# Recognition of a carboxymuconolactone decarboxylase-like domain by a helical minibinder

An arginine projects from a helix of the target, a carboxymuconolactone decarboxylase-like domain-containing protein from Gammaproteobacteria. It offers a charge for carboxylates to pair with and a flat face for aromatic rings to cover, and the 67-residue starting binder met it in both ways. All structures and binding changes described here were computed from modelled interfaces, and none was measured.

Target sequence: MKHIPLLEKDDIEDPEFKEFWENYRFDLALFHVWAHVPKAFKAYTAFNRTIWEEEEDGFPMLLKEMAVVQASVLGNSSYEWGNHGASMVRRGGTQEQLDALIAGEADSDLFDDTEKLVIKFATEVVIDAKPSEETLTAMAELYSNKQISQLVWAICAYMTNSRFANLGGCELGDDEDYGMFSLGRKT

Starting binder: SKGLENLSDEEYDEFIEEWEEYRRAYNKMMKEGTEEAKAEFEKVIKSITGKYPNAFEDMEKELEKLI

Predicted complex (target, then binder):
């Protein structure tokens, strides 16, 4: 067995869970990996929403996407760095910056000092399980404890998401089969 | 500004088709890595942002509503 199977919506026996999932107006390959455990699916999708809800005093969203892309690259998930790479570019990153992250060239002149610091922070969280004292000190000069905590939540979430994507065999472009948004507007 | 909620049903369906074309062009570029695929992706970005100048911001807001 190379991967666990993606759970089909038609195989769901619990009508409450089926309705919960169908109330999303889009679908993802990754949902079909998570859906094997309905309670975890419900809690974890709610948690993932909090990562991407923009807050006035929150960690900056473009830098968060860069950190998430870095964590996804380190997690060997083309599914996650593919999807979040697109979001990074939409939020104002460059395609050249994305290509550099995928190539493992995060200390490139394509990144300013703040971007380099955030990418280094993400790398240390993923690889060393904790930012170095020097890196955390530099982050604390720029960002609040709330912002740093939000960033670590995102980094760790995409370590988790990358591992589930790998478990289910999700790859770059697989969400084309699931349609990310509703067509038409039924009320 | 003109948000997605202000589009007619026909305009919204057209936008979704263009969004899906953009996503397919992006995925093709990332899979193939060719200059031809990159040029096509850049052309598609210019098309969608030319028609919908706030497309990317509006889609991120829509994602915040869906989960």
């Amino acid at each position: 067995m190379k991967h666990i199977p993606l759970l089909e919506k038609d195989d769901i026996e619990d009508p409450e869970f089926k309705e919960f999932w169908e109330n999303y107006r889009f679908d993802l390959a990754l949902f079909h990996v998570w859906a094997h455990v309905p309670k975890a699916f419900k809690a974890y999708t709610a948690f993932n929403r909090t990562i991407w809800e923009e807050e006035e005093d929150g960690f900056p969203m473009l830098l968060k996407e860069m950190a998430v892309v870095q964590a996804s690259v380190l997690g060997n998930s083309s599914y996650e760095w593919g999807n979040h790479g697109a979001s990074m570019v939409r939020r104002g990153g460059t395609q050249e910056q994305l290509d550099a992250l995928i190539a493992g060239e995060a200390d490139s002149d394509l990144f300013d000092d703040t971007e380099k610091l955030v990418i280094k922070f993400a790398t240390e969280v993923v690889i060393d399980a904790k930012p170095s004292e020097e890196t955390l000190t530099a982050m604390a000069e720029l960002y609040s404890n709330k912002q740093i905590s939000q960033l670590v939540w995102a980094i760790c979430a995409y370590m988790t998401n990358s591992r589930f994507a790998n478990l289910g065999g999700c790859e770059l472009g697989d969400d084309e089969d699931y349609g990310m948004f509703s067509l038409g507007r039924k009320t | 500004s003109k948000g997605l909620e202000n589009l007619s049903d026909e305009e919204y369906d057209e936008f979704i088709e263009e969004w899906e074309e953009y996503r397919r062009a992006y995925n093709k570029m990332m899979k193939e890595g060719t200059e031809e695929a990159k040029a096509e992706f850049e052309k598609v970005i210019k098309s969608i942002t030319g028609k919908y100048p706030n497309a990317f911001e509006d889609m991120e807001k829509e994602l915040e509503k869906l989960i």

That arginine, Arg90, lay against binder Trp19 and Tyr22 from helix 1, and Phe56 and Glu60 from helix 3. Each design was made from the baseline, the best binder up to that point, and compared with it. Mutations always refer to the binder.

## The binder's C-terminus and the surroundings of target Arg90

The first design was Glu64Lys/Ile67Glu. Glu64, in helix 3, sat near the like charge of target Glu54, while the terminal Ile67 rested on target Phe26 and Arg49. Predicted affinity fell sharply, and no reliable complex emerged. Putting a charge on a hydrophobic contact may have been costly, though the charge reversal could also have contributed.

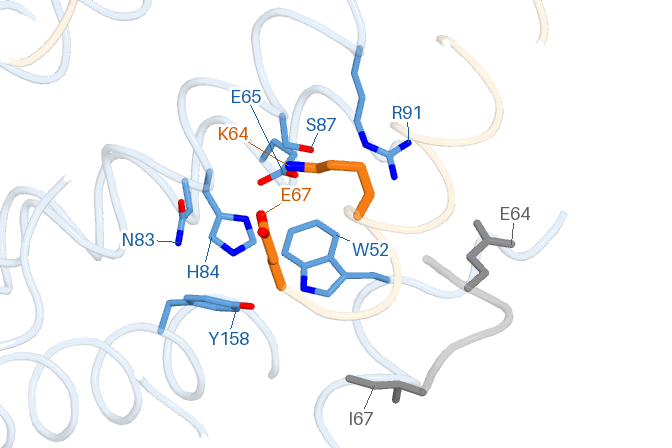
Glu64Lys/Ile67Glu laid onto the earlier pose near target Trp52, His84 and Arg91, with old side chains gray, new ones orange and target residues blue. Here and below, any dashes link polar atoms that lie close in one sampled model; the description keeps to bonds found in a majority of the models.

In Ser8Gln/Tyr22Met/Arg23Leu, the main contact at stake was Tyr22, which leaned on target Arg90 and hydrogen-bonded to it. Ser8 only grazed target Arg185, and Arg23 target Glu176 and Met180. The result was a large predicted loss. The model could not place the binder with confidence, perhaps because methionine supplies neither ring nor hydroxyl.

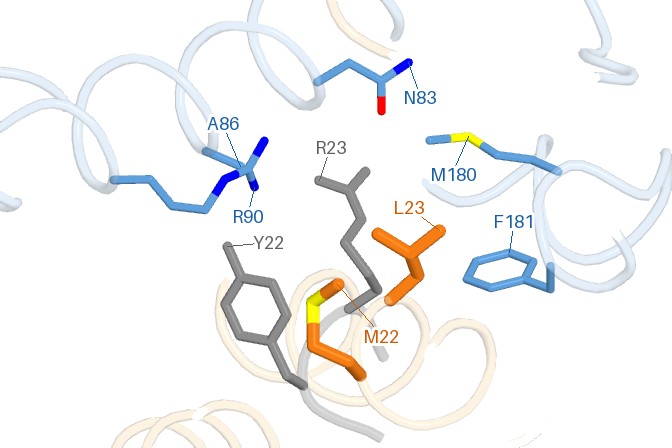
Tyr22Met/Arg23Leu beside target Asn83, Arg90 and Met180.

Asp9Ser/Arg24Ala/Ile67Gln altered a faint contact with target Arg185, the packing of Arg24 on target Glu176, and the isoleucine on target Phe26 and Arg49. It was predicted to weaken binding greatly. No dependable pose was found, so lost packing at positions 24 and 67 is only a plausible cause.

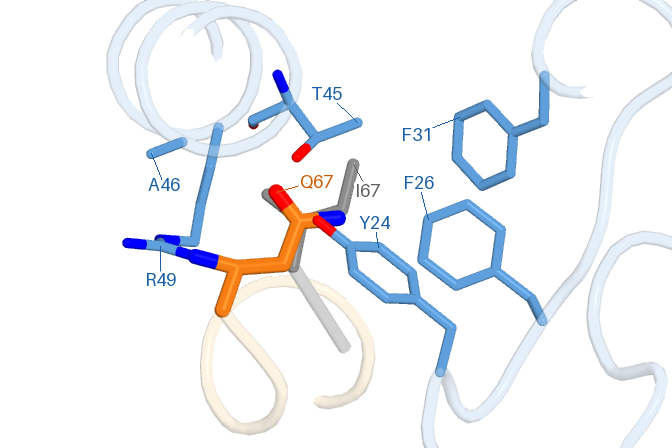
Ile67Gln near target Phe26, Phe31 and Arg49.

Tyr22Thr/Lys31Ile/Glu60Asp changed the tyrosine on target Arg90, a lysine on target Leu172, and a glutamate bonded to target Ser87, Arg90 and Arg91. By the model, this design was far less likely to bind, and its placement was uncertain. Shortening two partners of Arg90 at once may have left that residue poorly held. The starting binder remained the baseline.

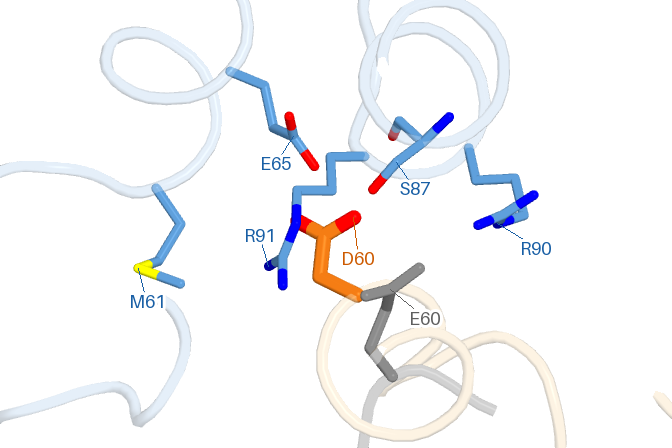
Glu60Asp laid onto the earlier pose, with target Ser87, Arg90 and Arg91.

## Helix 1 against target Asn83, Glu176 and Phe181

Arg23Tyr/Phe41His replaced two marginal contacts: Arg23 brushed target Glu176 and Met180, and Phe41, in helix 2, brushed target Gln95. Predicted affinity rose, and the design became the baseline. Tyr23 hydrogen-bonded to target Asn83 and lay against Asp175 and Glu176, whereas His41 stayed peripheral. A rigid ring with a polar tip seems the likelier source of the gain, although neither mutation was tested alone.

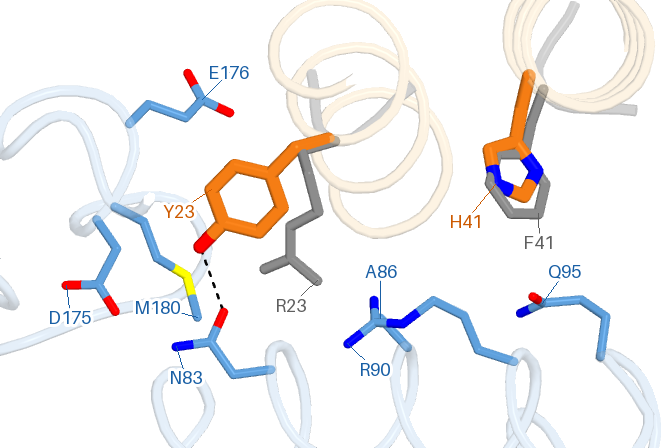
Arg23Tyr/Phe41His with target Asn83, Gln95, Asp175 and Glu176.

Next came Glu20Asn/Phe56Tyr/Lys61Met. Glu20 had skimmed target Phe181 and Ser182, Phe56 had covered target Arg90, and Lys61 had no lasting partner. The combination was predicted to strengthen binding and was carried forward. Asn20 settled on Phe181, Tyr56 stayed on Arg90, and Met61 hardly reached that arginine.

The pose also shifted. Binder Trp19 and Tyr22 left Arg90, Leu4 and Glu5 engaged target Arg25, and Lys31 bonded to the backbone of target Leu172. The end of helix 3 acquired different neighbours too, so the gain may reflect the new seating more than any one side chain.

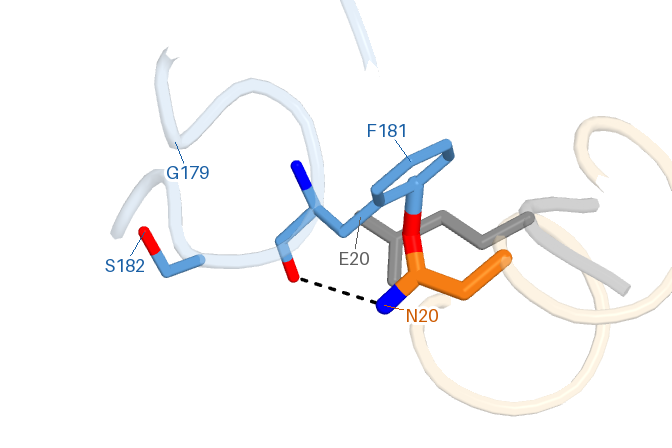
Glu20Asn beside target Gly179, Phe181 and Ser182.

## Helices 1 and 3 along the target's aromatic and charged residues

In the new baseline, Lys65 lay against the like-charged target Arg49, and Ile67 nestled among target Leu28, Tyr79, Asn83 and His84. Lys65Ala/Ile67Val left predicted affinity about level and was not adopted. Ala65 touched target Arg49 and Trp52, while Val67 kept most of the packing and made backbone hydrogen bonds to target His84 and Tyr158. A smaller branched hydrophobe apparently sufficed, and relieving the charge repulsion brought no evident net benefit.

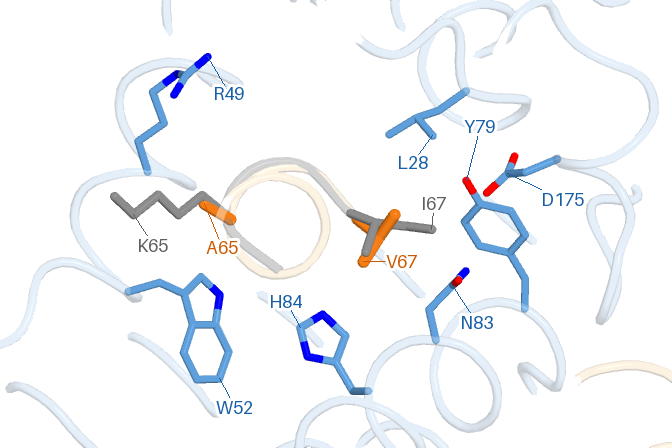
Lys65Ala/Ile67Val among target Leu28, Arg49, Trp52 and His84.

Tyr26Trp/Met59Ala exchanged a helix 1 tyrosine, hydrogen-bonded to the backbone of target Gly82 and Ala86, and a helix 3 methionine lying on target Arg25 and Phe26. The model saw little difference, and the baseline stood. Trp26 kept the bond to Gly82 and covered target Gly85, Ala86 and Leu98, suggesting that one aromatic donor could replace another. Ala59 nearly lost contact, while binder Trp19 gained packing on target Phe26.

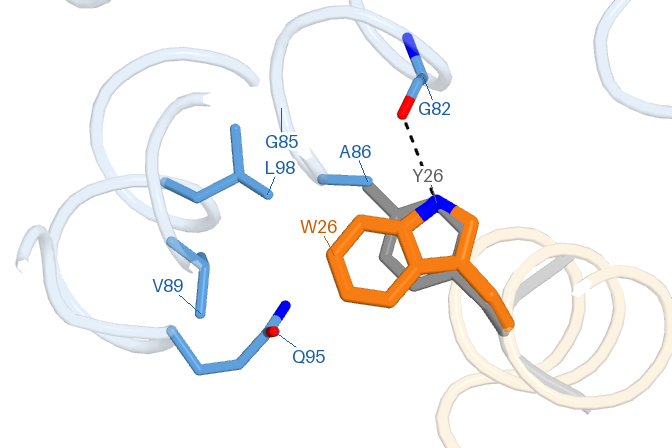
Tyr26Trp against target Gly82, Gly85, Ala86 and Leu98.

Leu4His/Arg24Asp/Glu60Asp involved residues resting on target Arg25, Glu176 and Arg90, respectively. A large predicted loss followed. His4 scarcely reached Arg25, Asp24 brought its negative charge close to Glu176, and binder Tyr23 lost its bond to target Asn83. Repulsion and lost packing probably outweighed a new salt bridge from Asp60 to Arg90.

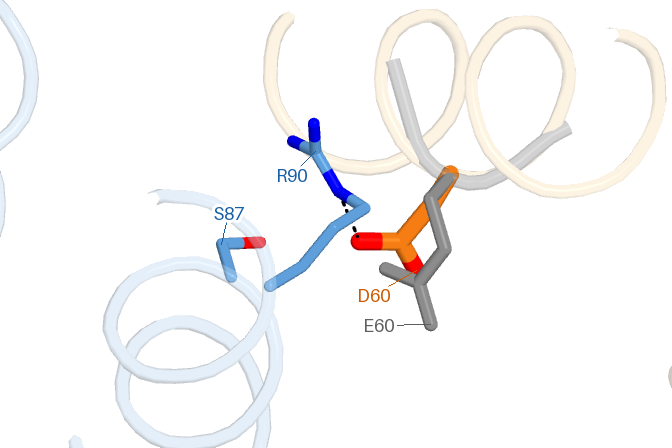
Glu60Asp beside target Ser87 and Arg90.

Trp19Phe/Met59Ala/Lys65Ala trimmed the ring on target Phe181, the methionine on target Arg25 and Phe26, and the lysine beside target Arg49. It was expected neither to help nor to hurt, and was set aside. Phe19 touched both target phenylalanines, Ala65 reached target Trp52, and binder Glu62 paired with Arg25. These additions may have offset the contacts given up at position 59 and by binder Tyr23, including its bond to target Asn83.

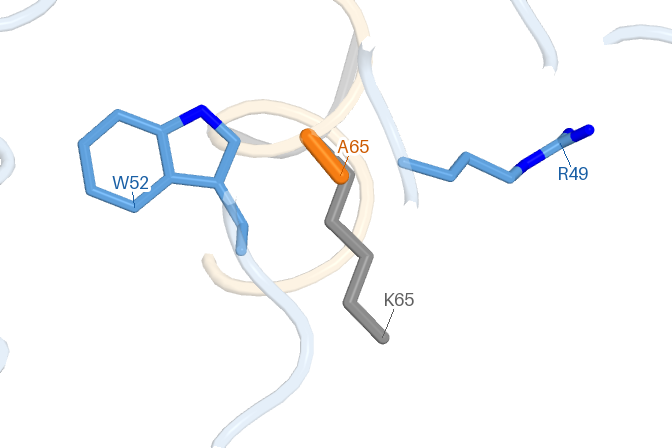
Lys65Ala with target Arg49 and Trp52.

Asp9Tyr/Tyr56Gln/Glu64Ala changed several partners of target arginines. Asp9 paired with Arg185 and Tyr56 covered Arg90, while Glu64 now bridged Arg90 and Arg91 and lay against target Trp52, Glu65 and Ser87. Predicted affinity fell steeply, with no trustworthy pose. Removing salt bridges and an aromatic contact together was probably more than the interface could absorb.

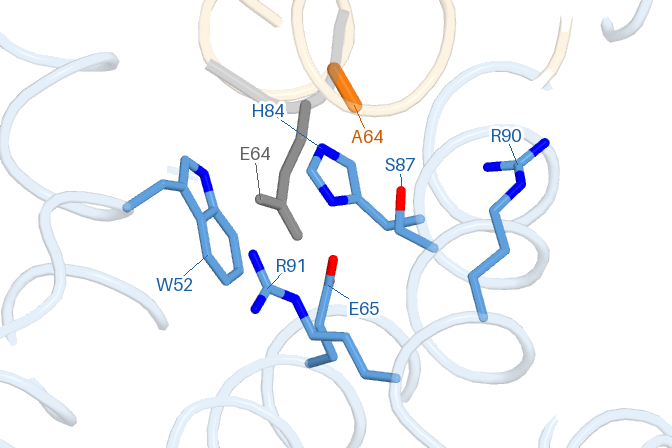
Glu64Ala among target Trp52, Glu65, Arg90 and Arg91.

Met29Gly/Leu63Val shortened a helix 1 residue touching target Gln95 and a helix 3 residue seated among target Phe26, Leu28 and Met180. The pair was expected to hurt. Gly29 made no stable contact, and Val63 met target Phe181 in place of the leucine's partners. Valine may have lacked the necessary reach, and both new residues generally suit helices less well.

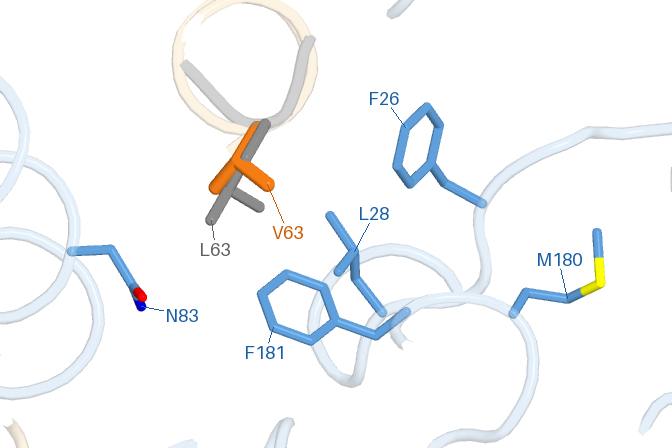
Leu63Val near target Phe26, Leu28, Met180 and Phe181.

With Glu60Asp/Glu64Phe, the mutations fell on the glutamate leaning on target Arg90 and the one bridging Arg90 and Arg91. The model judged this design less likely to bind. Asp60 formed a salt bridge to Arg90 and Phe64 lay on target Asn83 and Ser87, while binder Tyr23 lost its hold on target Asn83, Asp175 and Glu176. The phenyl ring could not replace a charge and may have displaced the tyrosine.

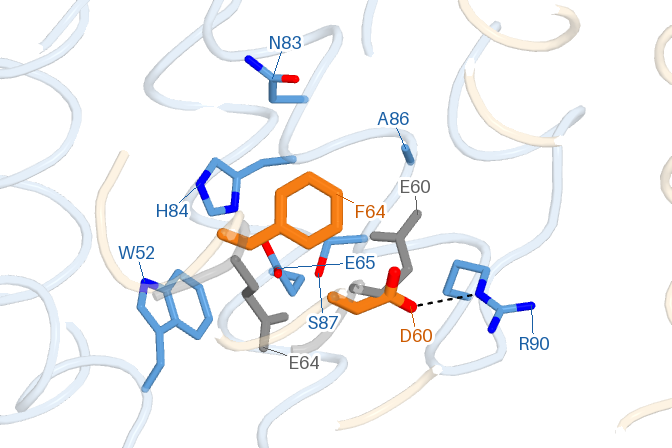
Glu60Asp/Glu64Phe with target Trp52, Asn83, Ser87 and Arg90.

## The target's C-terminal stretch and its Gly82 helix

Glu5Leu/Lys31Arg/Met59Tyr altered a salt bridge to target Arg25, a hydrogen bond to the backbone of target Leu172, and packing on target Arg25 and Phe26. Predicted binding held roughly steady, so the baseline was kept. Leu5 and Arg31 made only glancing contacts, but Tyr59 lay on target Phe26 and Met180 and bonded to the latter's backbone. Gains and losses may have cancelled.

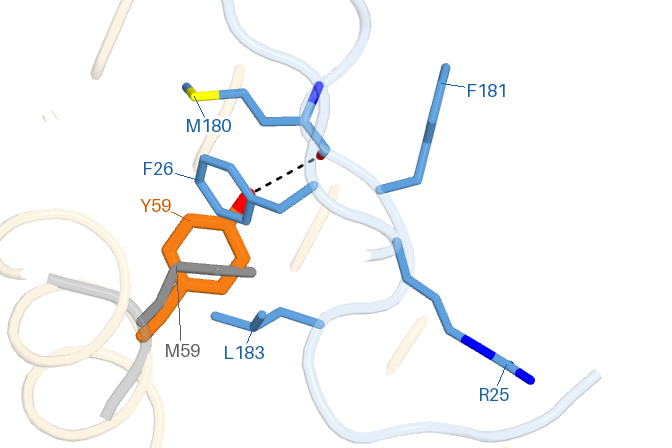
Met59Tyr beside target Arg25, Phe26 and Met180.

Trp19Met/Tyr23Phe/Tyr26Leu reworked the aromatic face of helix 1, where Trp19 met target Phe181, Tyr23 bonded to target Asn83, and Tyr26 bonded to target Gly82 and Ala86. It was predicted to weaken binding severely. Met19 still touched Phe181, but Phe23 kept only target Met180 and Phe181, and Leu26 only Ala86. The likely cost was losing the hydrogen bonds of both tyrosines along with part of their packing.

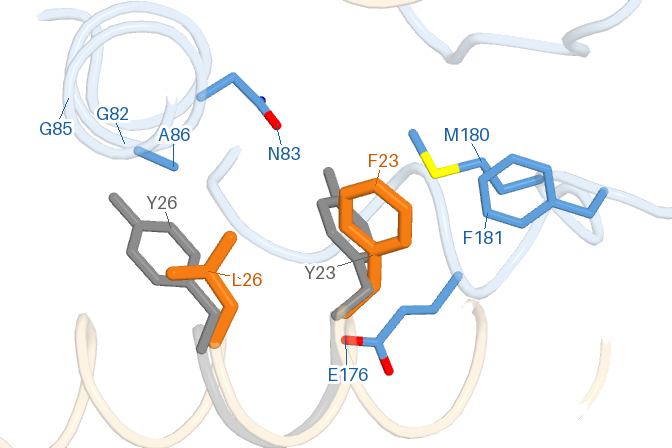
Tyr23Phe/Tyr26Leu with target Gly82, Asn83, Ala86 and Met180.

In Asp9Trp/Tyr26Met/Asn27Ser, the same Tyr26 changed along with the aspartate paired with target Arg185 and an asparagine bonded to target Glu176. The outcome was a predicted loss. Trp9 lay on target Arg185 and Thr187, Met26 on target Ala86, and Ser27 on target Leu172. Each had traded a polar interaction for simple packing, apparently a poor exchange overall.

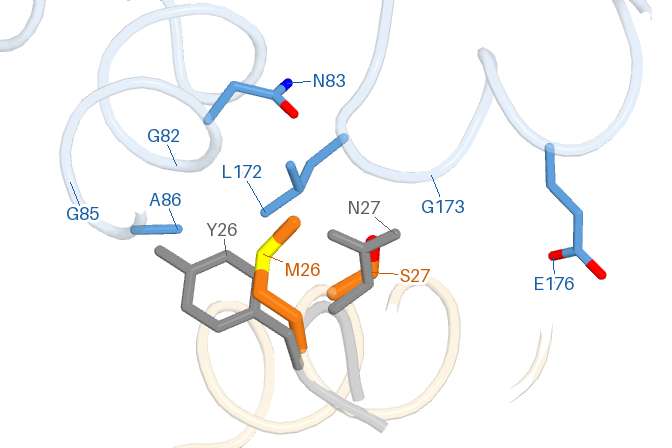
Tyr26Met/Asn27Ser near target Gly82, Ala86, Leu172 and Glu176.

Arg24Met/Glu64Leu put hydrophobic side chains in place of the arginine on target Glu176 and the glutamate paired with target Arg90 and Arg91. Predicted affinity dropped far below the baseline. Met24 still touched Glu176, and Leu64 rested on target Trp52 and His84. Since both positions stayed in contact, the missing complementary charges offer the likeliest explanation.

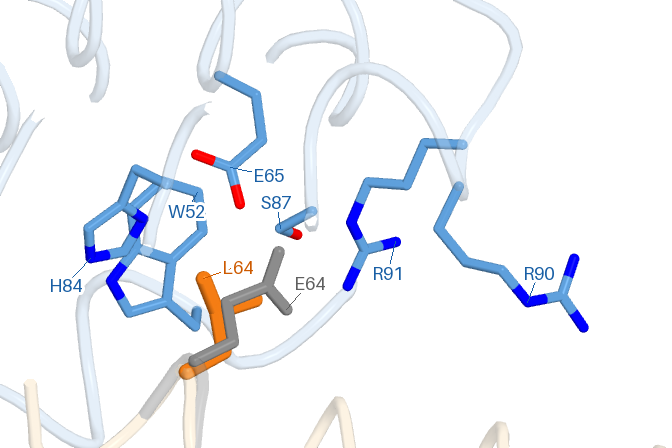
Glu64Leu among target Trp52, His84, Arg90 and Arg91.

## The interface as a whole

The best design was the sixth, which carried Glu20Asn/Arg23Tyr/Phe41His/Phe56Tyr/Lys61Met and showed a large predicted gain over the start, with a confidently modelled interface.

Its sequence: SKGLENLSDEEYDEFIEEWNEYYRAYNKMMKEGTEEAKAEHEKVIKSITGKYPNAYEDMEMELEKLI

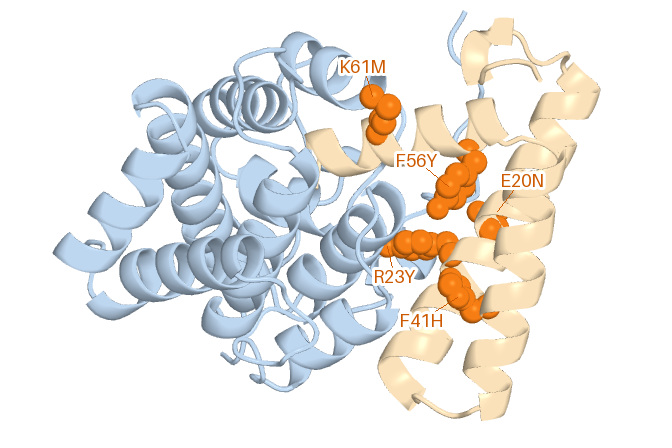
The final complex, with the target pale blue, the binder pale orange and side chains that differ from the start as orange spheres.

Because mutations always came in groups, preferences at single positions remain inferences. On binder helix 1, the predictions favored aromatic hydrogen-bond donors: tyrosine at 23, facing target Asn83 and Glu176, and tyrosine or tryptophan at 26, over the target backbone at Gly82. The Tyr23 hydrogen bond was dispensable in one design that gained contacts elsewhere. They also favored keeping Arg24 and Asn27 beside target Glu176, and Asp9 beside target Arg185.

On helix 3 and the tail, they favored an aromatic ring at 56 against target Arg90, glutamate at 60, and a glutamate at 64 to pair with target Arg90 and Arg91. Leucine at 63 and isoleucine or valine at 67 suited the surface around target Leu28. Positions 59 and 65 were more forgiving, and phenylalanine could serve at 19.

The changes to avoid, by the model, were an acid facing target Glu176, an aliphatic residue at 26, shorter side chains at 60 and 63, a polar residue at 67, and nonpolar replacements for the charges at 24 and 64.